# Designing a minibinder against an Actinoplanes response regulator domain

How can a small protein grip a surface where charged groups sit right beside greasy ones? Covering nonpolar side chains is favorable, but covering a carboxylate strips away its water, and the binder must offer a partner in return. That is the problem at this site on a response regulatory domain-containing protein from Actinoplanes.

The target: MHQPTILVVEDDPDILEVTELALKSRGFQTLGASAGADAVDICRTRQGQIDAIVADLSIPGDQSRFTDTVAAEYPNIKIVYATGIPRHIALSTGMVQANAPYLQKPVDADLLASVLRGQLLGTG

The starting design, a 65-residue minibinder: SKEKIRAFFESLTREELEEKLRELREKMREAAKEGGGEVYRLLEIIKILKEVLREKREEERERNQ

Here is the predicted structure of the unmutated complex.
């Protein structure tokens, strides 16, 4: 049985672990990255065989915004934002893909899983 | 409050903080599977502990010079 693979991008190792555990408990496979460059490298190594990314906007040193790179190279990978930055600020400063789901921290695990399942309609 | 939690951690030794961190992480992992707000409370407490722990490690290095 195919389980969707979610790349979780989070620089805090405890938040990363929590997010992966929560998603694994809810039927996802996960990969973790602590930096945007690592996330892009994982996407390239997997040849885009990642169903979705859960992205934090507050990753230090992400001046080129790794989600823009992923969207350009792998447009079929779904992007969900999970961040402490208020949505109106992220939109007004151009930090986010306009139509991507946006979840402000603290992110409920059941909500995150539900949003991901909605983005991946037709995968199973 | 955050100030009270921080003061408590500052009263502990580095070894006591490391043991407390292990305990909190175990609780965090269990809370992560269940969902709800407890995991976020634990994450905030862990963040404060890690800040104090880093400061204690720096103090020990300075004393050993």
């Amino acid at each position: 049985m195919h389980q969707p693979t979610i790349l979780v991008v989070e620089d805090d190792p405890d938040i990363l672990e929590v997010t992966e555990l929560a998603l694994k408990s809810r039927g996802f496979q996960t990969l973790g990255a602590s930096a945007g460059a690592d996330a892009v490298d994982i996407c390239r190594t997997r040849q885009g065989q990642i169903d979705a990314i859960v992205a934090d906007l507050s990753i230090p040193g992400d001046q080129s915004r790794f989600t823009d790179t992923v969207a350009a190279e792998y447009p079929n990978i779904k992007i969900v934002y999970a961040t402490g930055i208020p949505r109106h600020i992220a939109l007004s400063t151009g930090m986010v893909q306009a139509n991507a789901p946006y979840l402000q921290k603290p992110v409920d695990a059941d909500l995150l899983a539900s949003v991901l399942r909605g983005q991946l309609l037709g995968t199973g | 409050s955050k100030e009270k939690i921080r003061a408590f951690f500052e009263s502990l030794t580095r070894e006591e903080l490391e043991e407390k961190l292990r305990e909190l992480r175990e609780k965090m992992r269990e809370a992560a599977k269940e969902g709800g707000g407890e995991v976020y409370r634990l994450l905030e407490i862990i963040k404060i502990l890690k800040e104090v722990l880093r400061e204690k490690r720096e103090e020990e290095r300075e004393r050993n010079q």

All structures and outcomes here are predictions, with no affinity measurements behind them.

The target presents an acidic cluster (Asp12, Asp14, Glu17), a hydrophobic patch (Ile15, Val18, Leu21), and a loop carrying Pro106 and Val107. The binder faces them with its second and third helices. Each candidate is built on the best design so far and compared with it.

## The acidic cluster and its surroundings

Problem: What does K50Y, in the binder's third helix, do?

Solution: Computed binding goes down sharply. Lys50 forms salt bridges with the target's Asp12 and Asp14, whereas the tyrosine candidate has no reliable docked position. A neutral ring probably cannot replace a positive charge between carboxylates.

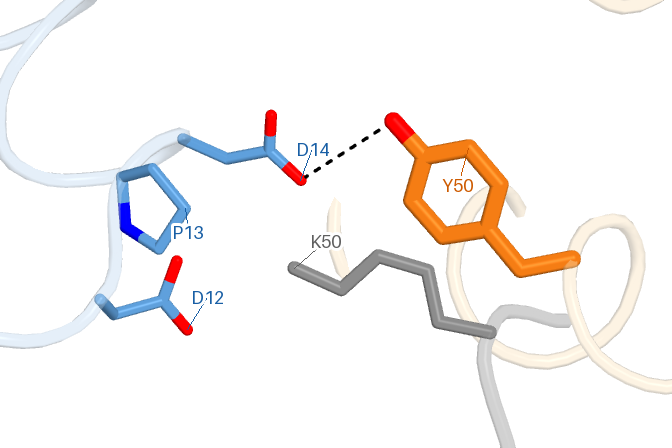
K50Y beside target Asp12, Pro13 and Asp14, with the old side chain gray, the new one orange and target residues blue. Here and below, any dashes link polar atoms that lie close in one sampled model; some don't hold up in repeat predictions, and the text doesn't count them.

Problem: How does the binder fare with E34P, V39T and K50L together?

Solution: It is predicted to bind far more weakly, and its placement becomes uncertain. In the starting design, Glu34 grazes the target's Arg26 and Val39 rests against its Val18. The candidate constrains the backbone, makes a hydrophobic contact more polar and removes Lys50's charge, so the blame cannot be assigned.

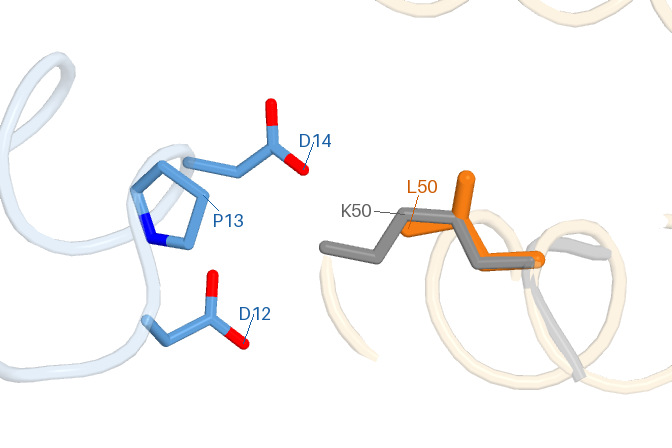
K50L near target Asp12, Pro13 and Asp14, with the candidate overlaid on the earlier pose.

Problem: What follows from combining R25F, A32G and Y40E?

Solution: Predicted affinity is much lower, with no dependable model of the complex. The original Arg25 pairs with the target's Asp14, Ala32 touches its Val18, and Tyr40 lies against its Pro106 and Val107, hydrogen bonding to the Val107 backbone. Any of these could matter.

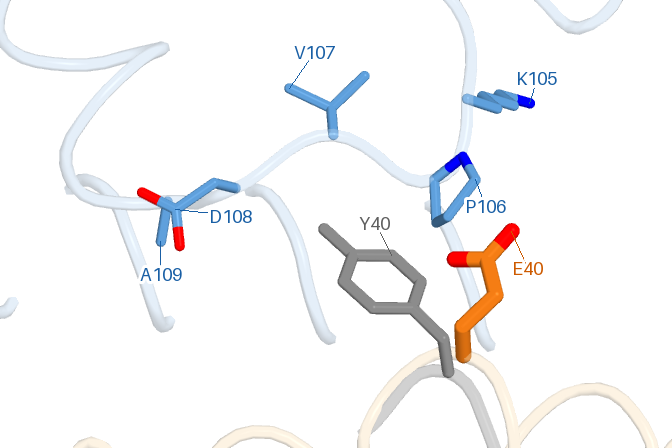
Y40E by the target stretch from Lys105 to Ala109, superimposed on the earlier pose.

Problem: And R25H alone, in the second helix?

Solution: Computed binding goes up, making this the best design so far. His25 hydrogen bonds to the target's Asp14 in place of arginine's salt bridge, and the binder's Lys50 loses its bridge to Asp12. The contacts do not explain the gain, but they suggest that a neutral donor can serve here.

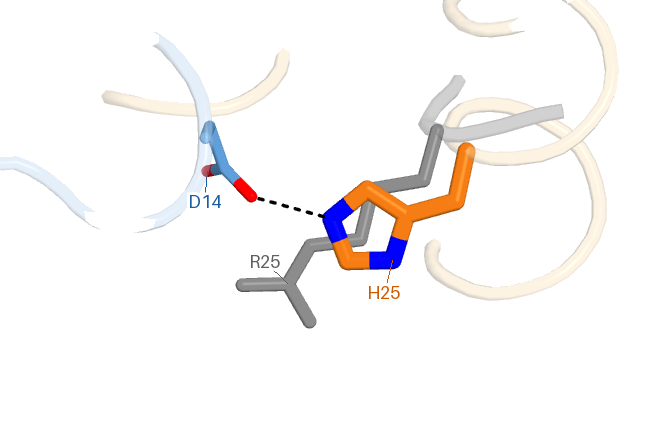
R25H next to target Asp14.

## The end of the second helix

Problem: What happens when K33P is added?

Solution: Predicted binding is stronger, and Pro33 is carried forward with His25. Lys33 only brushes the target's Leu21, Ser25 and Arg26. The backbone of Pro33 hydrogen bonds to Ser25 and Arg26, and that of the binder's Glu34 also bonds to Arg26. Proline disrupts the middle of a helix, but near this end it may hold the backbone carbonyls toward the target.

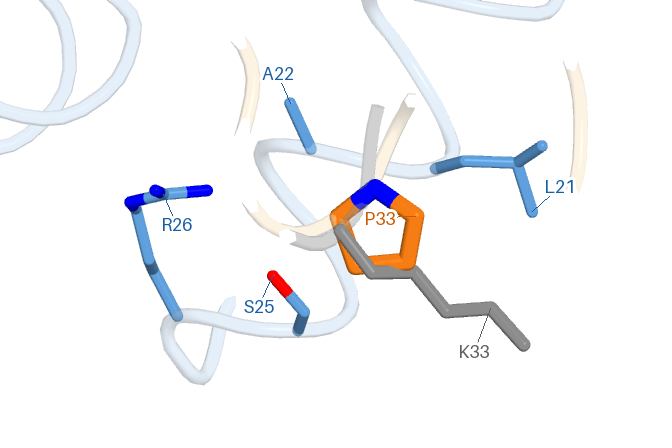
K33P facing target Leu21, Ala22, Ser25 and Arg26.

Problem: Where do P33E, V39L and Y40N take the design?

Solution: The set is predicted to be strongly deleterious. The backbone hydrogen bonds from binder positions 33 and 34 disappear. Leu39 still meets the target's Val18, while Asn40 keeps Pro106 but loses Val107, hydrogen bond included. Changes at 33 and 40 are both plausible causes.

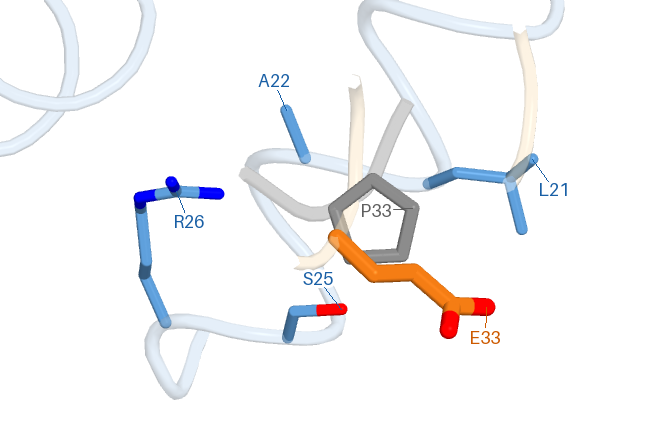
P33E alongside target Leu21, Ala22, Ser25 and Arg26.

## The center of the interface

Problem: What is the effect of K50R, which keeps the positive charge?

Solution: Predicted affinity is lower, so lysine stays. Both side chains form a salt bridge with the target's Asp14, and arginine gains no new partner in this background. The contacts leave the decline unexplained.

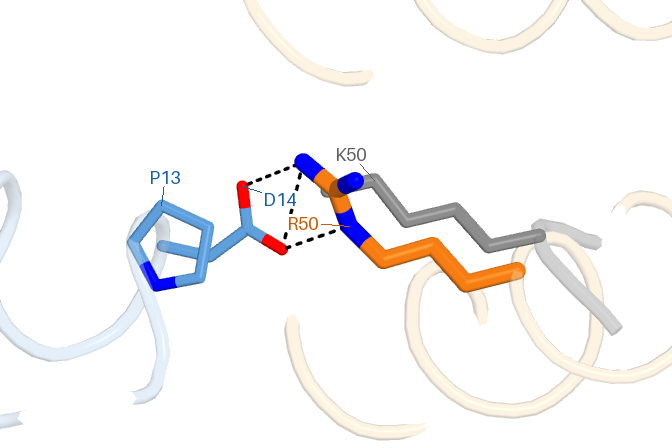
K50R near target Pro13 and Asp14.

Problem: How do M28G, Y40I and L43W perform as a group?

Solution: Computed binding goes down steeply, and the candidate cannot be placed with confidence. Met28 covers the target's Asp14 and Val18, and Leu43 fits against its Asp14, Ile15 and Val18. Glycine may leave a hole, tryptophan may crowd the patch, and isoleucine lacks Tyr40's hydroxyl; these effects cannot be separated.

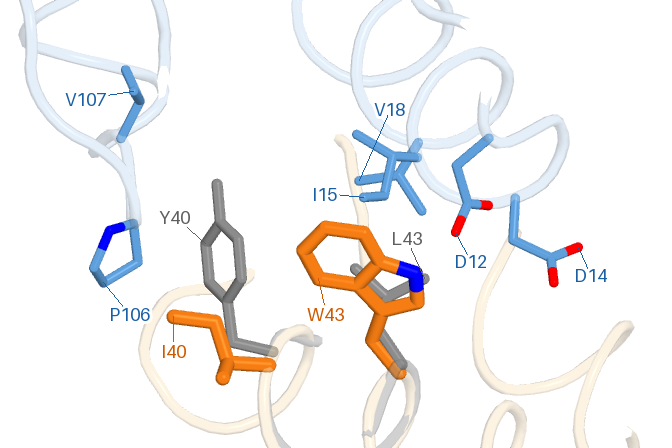
Y40I and L43W mapped onto the earlier pose, among target Asp12, Asp14, Ile15, Val18, Pro106 and Val107.

Problem: What about M28Y by itself?

Solution: This candidate is predicted to bind much more weakly. Yet Tyr28 retains methionine's contacts with the target's Asp14 and Val18, reaches Glu17, and hydrogen bonds to both acids. Perhaps the rigid ring fits less well than a flexible chain, or shields the carboxylates from water. Additional contacts need not mean a better design.

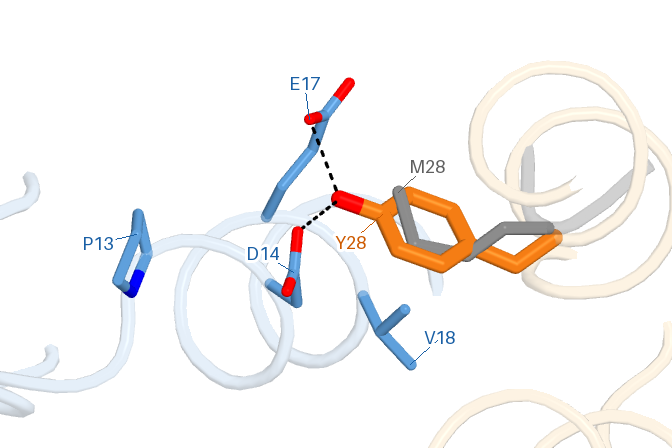
M28Y among target Pro13, Asp14, Glu17 and Val18.

## The turn between the helices

Problem: What comes of G35W, in the binder's connecting loop?

Solution: Predicted binding is weaker. Gly35 scarcely reaches the target's Ala109, while Trp35 lies against Val18, Ala22, Asp108 and Ala109 and hydrogen bonds to the Val107 backbone. However, the binder's Pro33 loses its bond to Ser25, and Glu34 its bond to Arg26. The large ring seems to gain its place by displacing the turn.

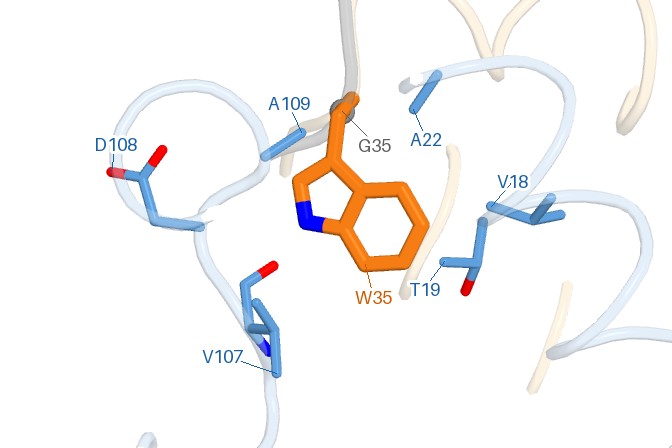
G35W with target Val18, Ala22, Val107, Asp108 and Ala109.

Problem: How does tryptophan do one position earlier, as E34W?

Solution: The substitution is predicted to be deleterious. Glu34's backbone hydrogen bond to the target's Arg26 is lost, and Trp34 makes only glancing contact. A side chain can apparently affect a backbone bond, and removing a negative charge near arginine may also cost something.

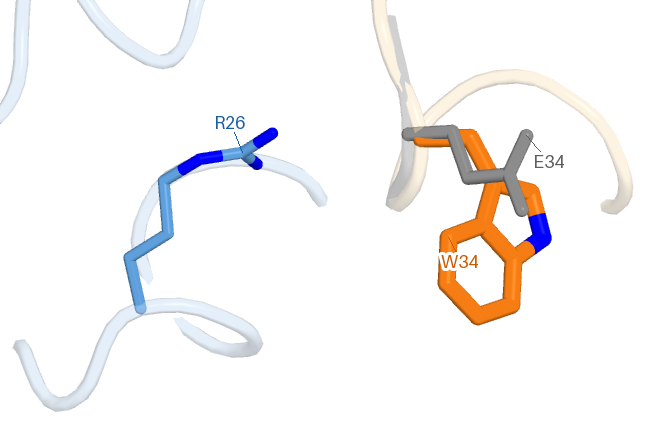
E34W beside target Arg26.

## Along the target helix

Problem: What does R29Q, in the second helix, change?

Solution: Predicted affinity is far lower. Arg29 lies along the target's Glu17 and Leu21 and forms a salt bridge with Glu17. Gln29 keeps Leu21 but offers Glu17 only a neutral hydrogen bond, and the binder's His25 switches from Asp14 to Glu17. The charge pair probably helps hold this network in register.

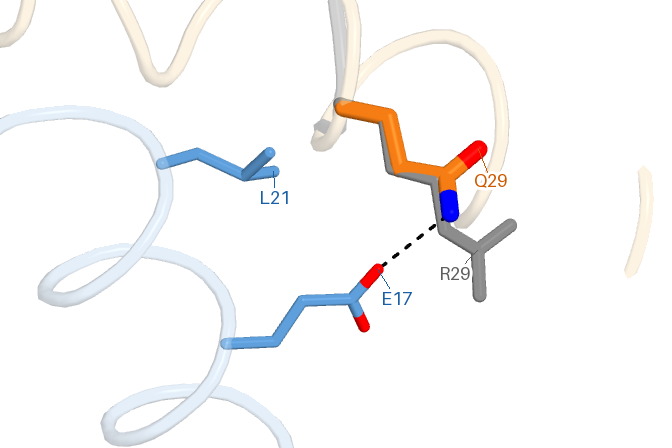
R29Q opposite target Glu17 and Leu21.

Problem: Does swapping isomers in the third helix, L43I, make a difference?

Solution: Yes, computed binding goes down. Ile43 keeps the target's Asp14 and Ile15 but loses Val18. The binder's Tyr40 gains contact with Ile15 and Lys105, and its Lys47 pairs with Asp12, but the hydrogen bonds from Tyr40 to Val107, Pro33 to Ser25 and Glu34 to Arg26 all vanish. Branching closer to the backbone appears to shift how the whole binder sits.

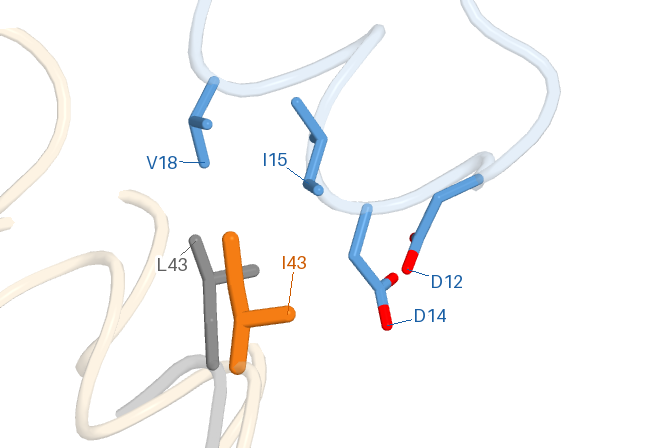
L43I against target Asp12, Asp14, Ile15 and Val18.

Problem: What results from H25R, I45D and K50R in combination?

Solution: The candidate is predicted to bind more tightly and becomes the best design so far. Arg25 restores the salt bridge to the target's Asp14. Arg50 now bridges both Asp12 and Asp14 and touches Pro13, and the binder's Ile46 comes against Asp14. Position 45 has no lasting target contact before or after.

Since K50R alone lowers predicted affinity, and H25R undoes an earlier gain, the outcome seems to depend on context. No single substitution can take the credit, and all three carry forward with Pro33.

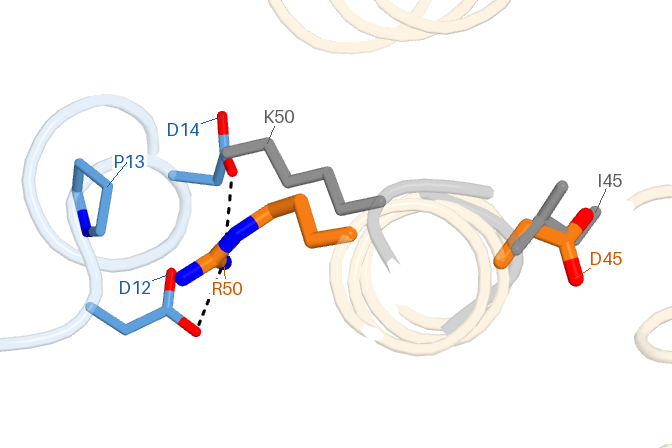
K50R and I45D, shown with target Asp12, Pro13 and Asp14.

Problem: How does R29K compare?

Solution: Predicted binding is weaker. Lys29 still lies along the target's Glu17 and Leu21, but the salt bridge is gone, and a contact gained between the binder's Tyr40 and target Val107 does not compensate. Together with the glutamine result, this suggests that Glu17 needs the reach and shape of arginine's guanidinium as well as its charge.

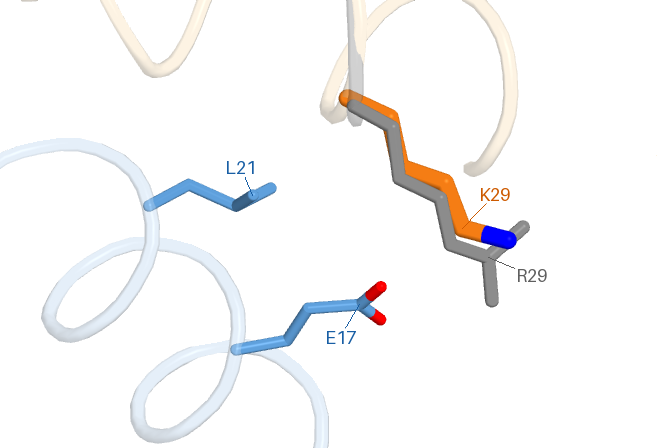
R29K by target Glu17 and Leu21.

## The edges of the interface and beyond

Problem: What do P33E, E34L and R50H do together?

Solution: Computed binding goes down a long way, and no convincing complex emerges. The candidate replaces Pro33, whose backbone bonds to the target's Ser25 and Arg26, and Glu34, which now only skims Arg26. It also puts a shorter, mostly neutral side chain by Asp12 and Asp14. Either edge could be responsible.

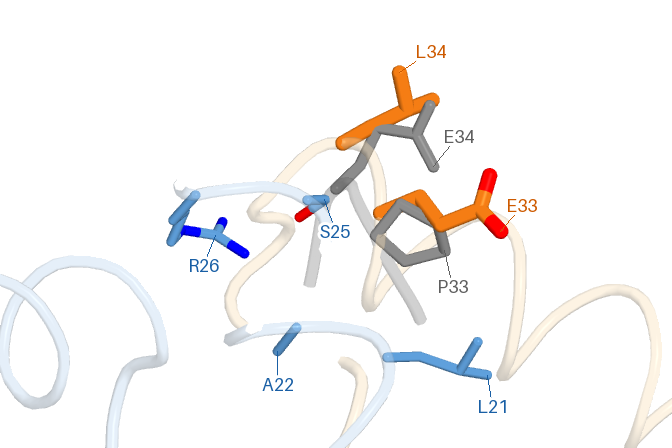
P33E and E34L set on the binder near target Leu21, Ala22, Ser25 and Arg26.

Problem: What does T13S, in an earlier binder loop, do?

Solution: It is predicted to be roughly neutral, and threonine is retained. Neither residue makes persistent contact with the target, and both are small and carry a hydroxyl, so little change is unsurprising.

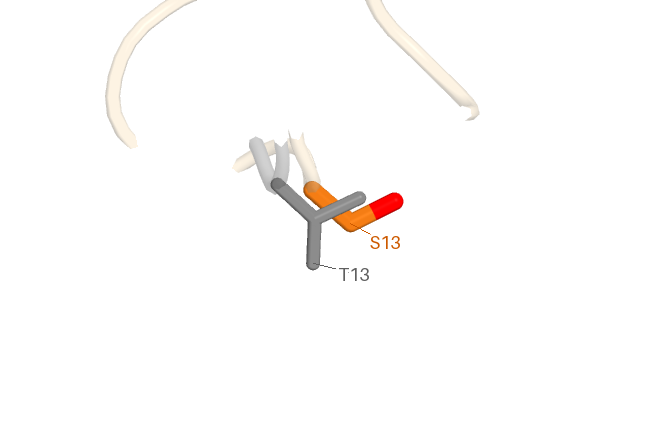
T13S, with no target residue near enough to be drawn.

## What this target wants

The best design overall comes from the H25R, I45D and K50R candidate, and differs from the start by K33P, I45D and K50R. Its predicted binding is far stronger than the starting design's, and its interface is modelled with confidence.

The final sequence: SKEKIRAFFESLTREELEEKLRELREKMREAAPEGGGEVYRLLEDIKILREVLREKREEERERNQ

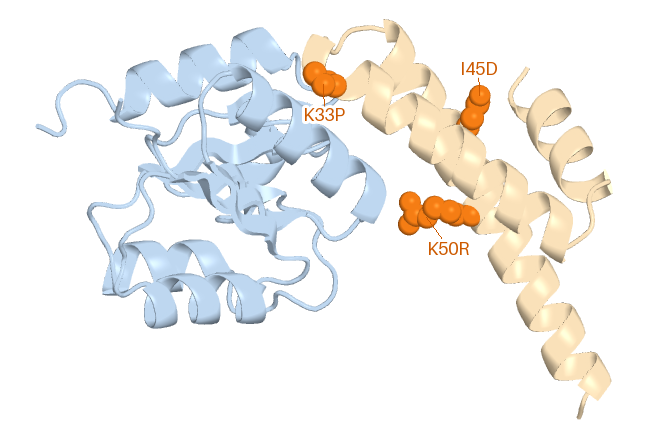
The final complex, with the target pale blue, the binder pale orange and side chains that differ from the start as orange spheres.

At the acidic cluster, the predictions favor positive partners: binder Arg29 for Glu17, Arg50 for Asp12 and Asp14, and Arg25 for Asp14. Position 29 prefers arginine to lysine or glutamine. Position 25 also accepts histidine, and the choice between lysine and arginine at 50 depends on the other substitutions present.

Over the hydrophobic patch around target Val18, they favor modestly sized nonpolar side chains, notably binder Met28 and Leu43. Ala32 and Val39 complete that surface, and Tyr40 supplies a ring and a hydrogen bond for the target's Pro106 and Val107 loop, though these three are only ever changed in groups. At the rim, binder Pro33 is favored, its backbone meeting target Ser25 and Arg26.

The predictions argue against removing the charge at binder position 29 or 50, placing bulky aromatics at 28, 34 or 35, and using isoleucine at 43. Above all, they discourage buying new contacts at the expense of existing salt bridges and backbone hydrogen bonds.